Client: The target is the SH3 domain of human melanoma-derived growth regulatory protein: HPISMAVALQDYMAPDCRFLTIHRGQVVYVFSKLKGRGRLFWGGSVQGDYYGDLAARLGYFPSSIVREDQT

The starting nanobody is: QVQLQESGGGLVQAGGSLRLSCTTSGFTSSIDTVSWFRQAPGEEREFVGAILKSYRTTDYADSVKGRFTISRDNAKNTFYLQMNSLKTEDTAVYYCAKSRDPIETEDPEDMDYWGQGTQVTVSS

Consultant: All structures and binding effects discussed here are computed predictions, not measurements.

Client: Numbering sequentially along each chain, what does R56P/I103L/E104D do to the nanobody?

Consultant: It ranks better than the start and becomes the reference. In CDR3, L103 keeps isoleucine's contacts with target F41 and Y60 and also reaches F19 and K35. D104 loses glutamate's salt bridge to target R37, while P56 in CDR2 just grazes target S64. Leucine may fit the aromatic patch better, but the three mutations share the credit.

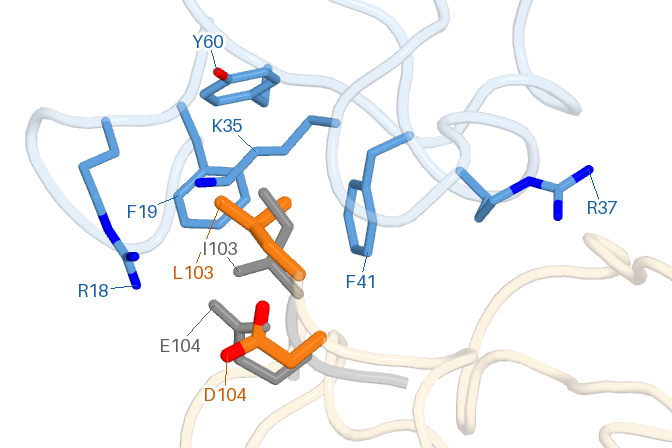
I103L/E104D is shown near target F19, R37, F41 and Y60, with old side chains gray, new ones orange and target residues blue. Here and below, any dashes link polar atoms that lie close in one sampled model; some don't hold up in repeat predictions, and the text doesn't count them.

Client: What about L103Q/E106Q?

Consultant: This variant ranks far worse. In the reference, L103 lies on the aromatic patch and E106 against target G36 and R37. The variant cannot be placed reliably, so its contacts are unknown. A polar amide probably suits those rings poorly, though neither mutation is isolated.

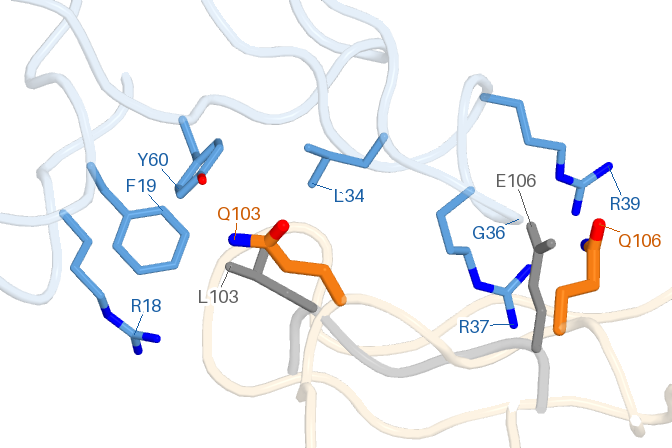
L103Q/E106Q appears with target F19, G36, R37 and Y60.

Client: How does T57S/D107R/D110N fare?

Consultant: It comes out about level, so the reference stays. Like threonine, S57 touches target L40 and hydrogen-bonds to S64, and it adds bonds to target S63 and the backbone of L40, S63 and S64. R107 gains contact with target R37 but brings like charges together, possibly offsetting those bonds. Position 110 has no stable contact either way.

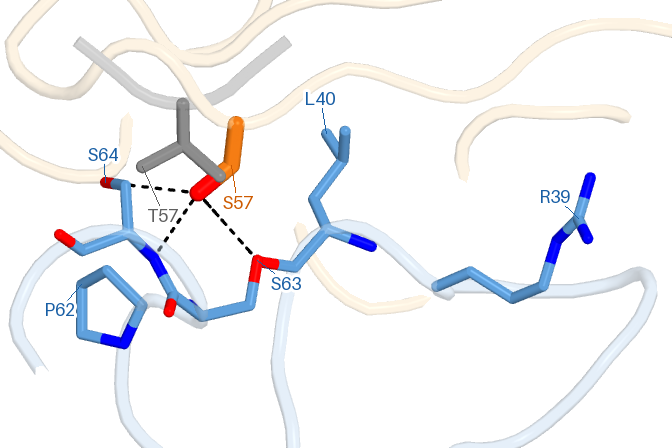
T57S is shown beside target L40, S63 and S64.

Client: And T57H/D59W/E106Y?

Consultant: That is a far poorer predicted binder, with no dependable binding geometry. It replaces T57, which hydrogen-bonds to target S64, D59, which forms a salt bridge with target R39, and E106, beside target G36 and R37. Three bulky rings may not fit there.

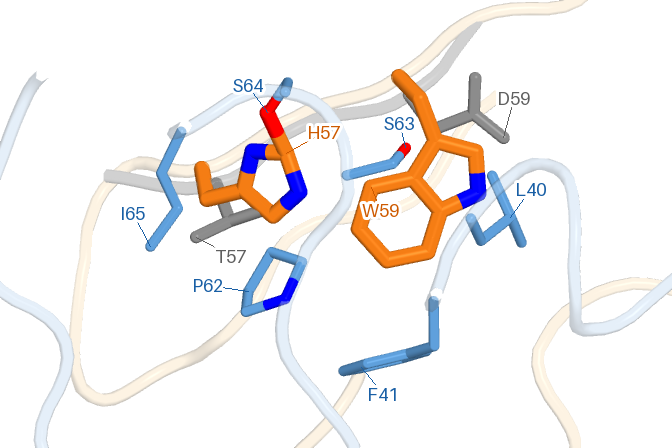
T57H/D59W is shown near target L40, F41, P62 and S64, with the old binder laid onto the new pose.

Client: What does E106I do alone?

Consultant: The ranking hardly moves, and the mutation is not kept. Isoleucine still touches target G36 but trades R37 for R39. Binder D101 and D104 gain salt bridges to target R37, while T57 loses its packing against target S64. The charge at 106 therefore seems dispensable.

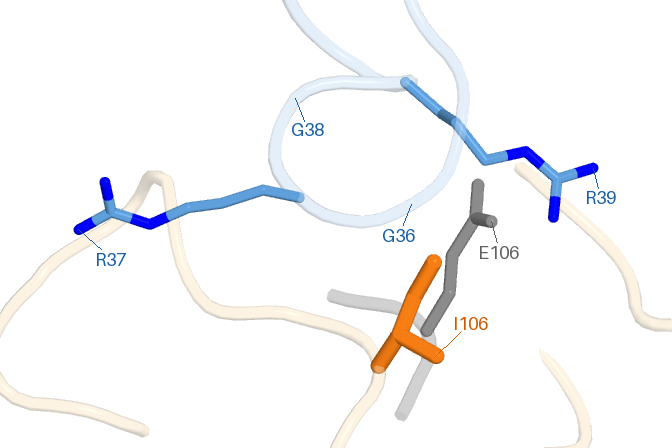
E106I appears beside target G36, R37, G38 and R39.

Client: What happens with L103Y?

Consultant: It is predicted to destabilize the complex and is dropped. Leucine's contacts with target F19, K35, F41 and Y60 give way to an uncertain placement. Tyrosine may be too large or polar here, since an aromatic patch need not favor another ring.

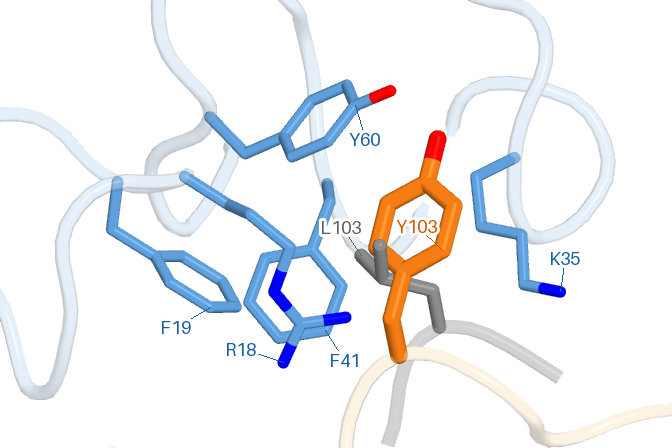
L103Y is shown with target F19, K35, F41 and Y60.

Client: How about T33P/T57S/E106I/D107R?

Consultant: It comes out slightly ahead in the prediction and becomes the reference. S57 stays against target L40 and adds backbone-mediated hydrogen bonds with S64. I106 rests on target R37 and G38, and its backbone and that of binder T105 both bond to R37's backbone. Binder D101 and D104 form salt bridges to the same arginine. P33 in CDR1 touches target L40 less than threonine does, and R107 only brushes target G36. Closer pairing with the target loop may help, but no single mutation can be credited.

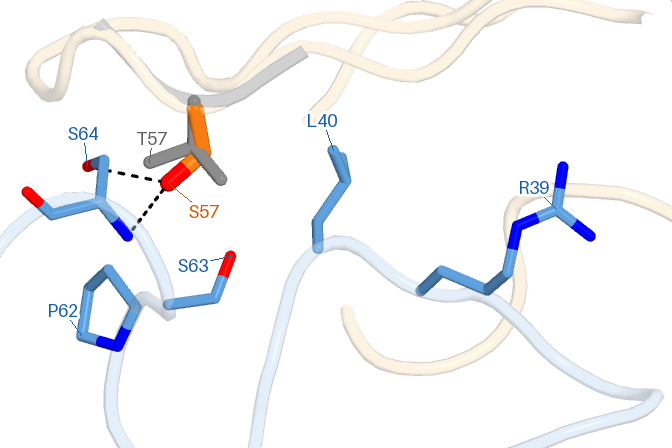
T57S appears with target L40, P62, S63 and S64.

Client: What is the effect of K53R/S99A?

Consultant: It ranks worse, so the reference holds. Neither position has a stable target contact before or after. Elsewhere, backbone hydrogen bonds from S57 to target S64 and from T105 to target R37 disappear, while L103 gains one to target G38 and P102 shifts from target F41 to F19. The cost may be indirect, through loop shape.

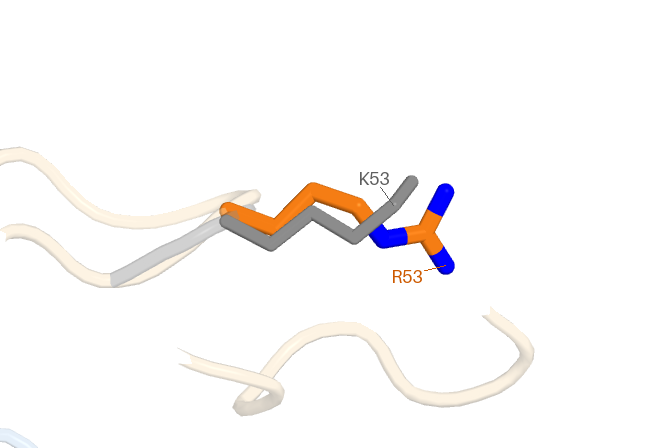
K53R is shown with no target residue close enough to draw.

Client: And P56G/S57T?

Consultant: Predicted binding is essentially unchanged, and neither mutation is carried forward. G56 has less contact with target S64 than proline, and T57 keeps a hydrogen bond to S64 without serine's backbone-mediated ones. Binder Y55 gains a backbone bond to S64, while I31 loses target F19 and F41. Gains and losses may roughly cancel.

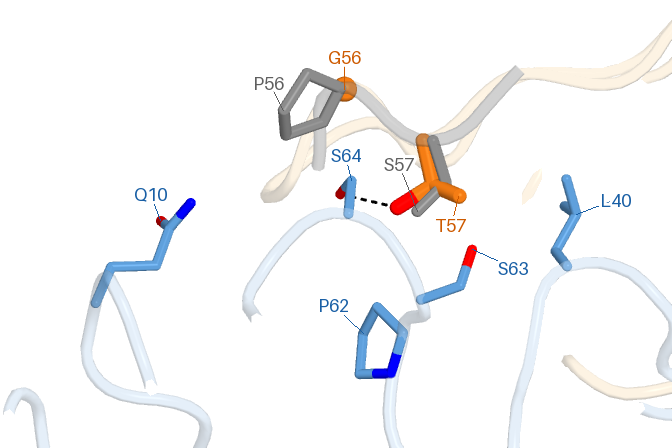
P56G/S57T is shown near target L40, P62, S63 and S64.

Client: What does S54G do?

Consultant: It is a slightly better predicted binder and the new reference. Neither serine nor glycine steadily contacts the target, but binder A50 now meets target L40. Glycine may ease the CDR2 turn, though the contacts do not establish that.

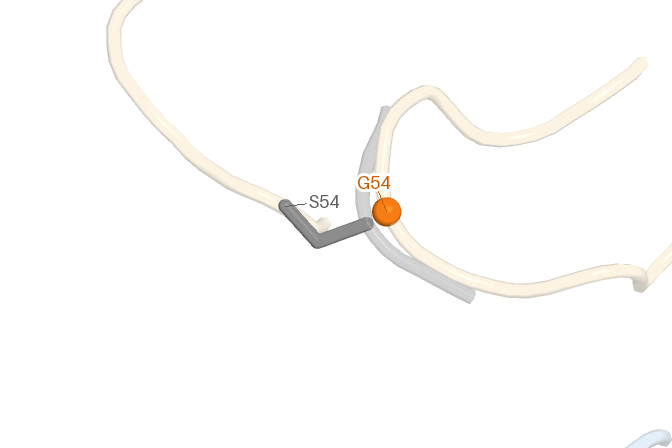
S54G appears with no target residue near enough to draw.

Client: How does D59W fare by itself?

Consultant: It falls far behind in the prediction and is discarded. D59 lies against target R39 and pairs with its charge, whereas the tryptophan variant has no trustworthy pose. Lost charge, added bulk or both could be responsible.

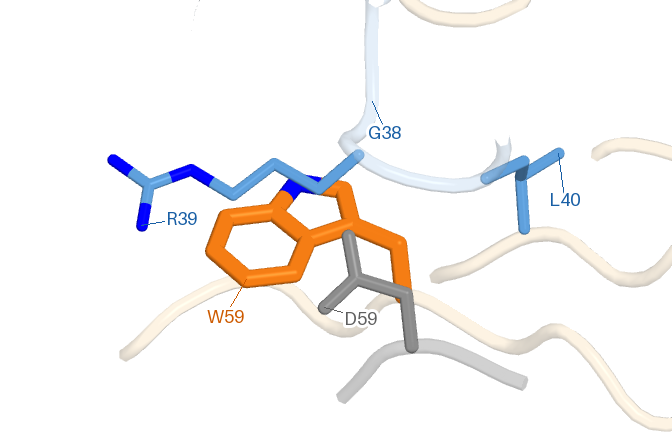
D59W is shown beside target G38, R39 and L40.

Client: What about P33T/P56G/D104G/D110N?

Consultant: This variant ranks worse, leaving the reference in place. G104 gives up the salt bridge to target R37, and G56 loses most of proline's contact with target S64. Little changes at 33 or 110, but binder A50, L52 and T105 all lose their packing against target L40. These losses plausibly outweigh the new hydrogen bonds from binder Y55 and S57.

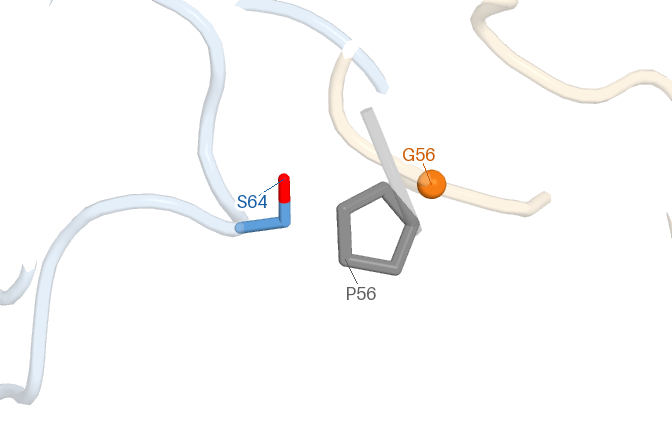
P56G appears next to target S64.

Client: And S99A/D110N?

Consultant: The pair is predicted to stabilize the complex and joins the reference. Neither CDR3 position holds a steady target contact before or after. Binder S57 gains a hydrogen bond to the backbone of target L40, but direct contacts do not explain the result. Both mutations also occur in poorer variants, so the accompanying changes appear to matter.

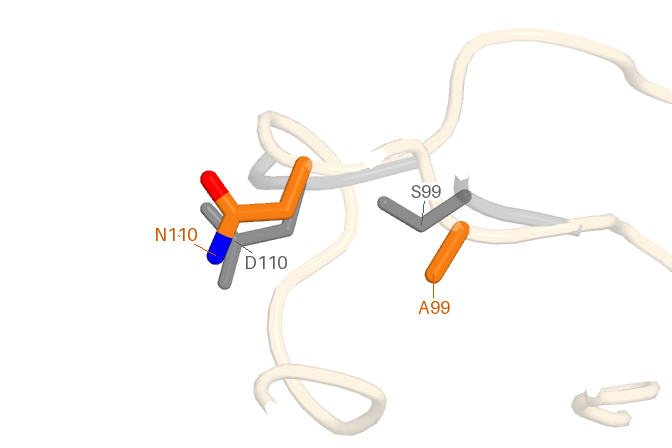
S99A/D110N is shown with no target residue within drawing range.

Client: What does L52I/D104E give?

Consultant: A poorer predicted binder, which is not kept. I52 touches target L40, F41 and P62 just as leucine does, and E104 adds a salt bridge to target R37, which D104 only rests against in this reference. Binder S57 loses its bond to the backbone of target L40, but other packing is gained, so the contacts offer no clear explanation.

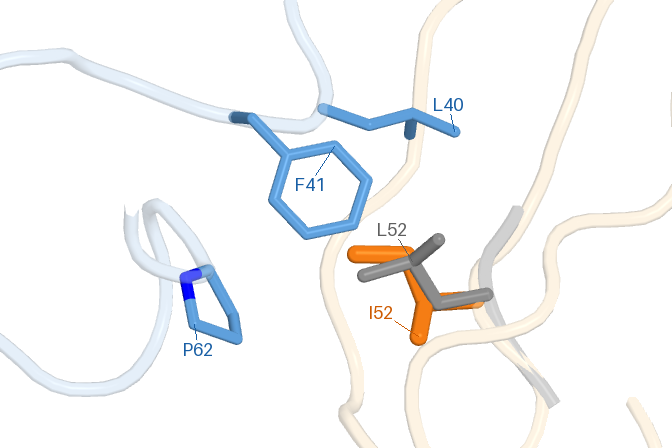
L52I appears with target L40, F41 and P62.

Client: Which design is best overall?

Consultant: The one carrying T33P/S54G/R56P/T57S/S99A/I103L/E104D/E106I/D107R/D110N. It ranks far better than the start, with moderate confidence in its predicted interface.

Its sequence is: QVQLQESGGGLVQAGGSLRLSCTTSGFTSSIDPVSWFRQAPGEEREFVGAILKGYPSTDYADSVKGRFTISRDNAKNTFYLQMNSLKTEDTAVYYCAKARDPLDTIRPENMDYWGQGTQVTVSS

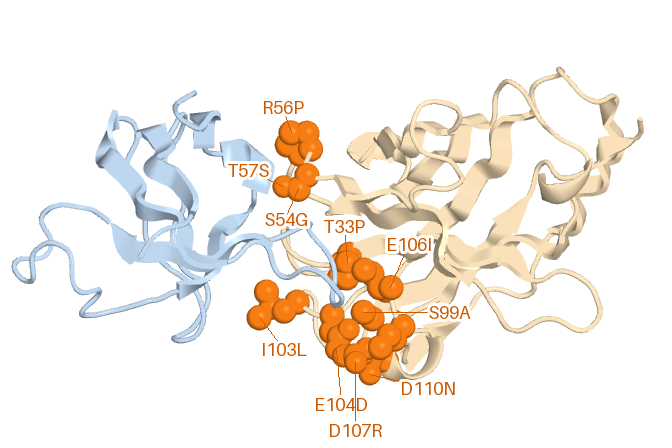
The whole final complex is shown with the target pale blue, the binder pale orange and side chains that differ from the start as orange spheres.

Client: What does this target want from a binder?

Consultant: The predictions favor hydrophobic cover for its exposed rings and nearby nonpolar residues. Binder L103 covers target F19, F41 and Y60, helped by I31 and P102. Binder L52 lies on target L40, F41 and P62, and Y55 on target Y12, P62 and I65, although no variant mutates binder positions 31, 55 or 102.

Around that core, they favor aspartate at 59 beside target R39 and a small hydroxyl side chain at 57 beside target S64. Binder D101 pairs with target R18, while residues 104 to 106 follow the target loop around R37, with glutamate or isoleucine tolerated at 106. Away from direct contact, G54 helps slightly, and A99 with N110 is favored.

They disfavor tryptophan at 59 and tyrosine at 103, as well as the combinations containing Q103, G104 or I52 with E104. An extra salt bridge or hydrogen bond does not guarantee a better predicted binder.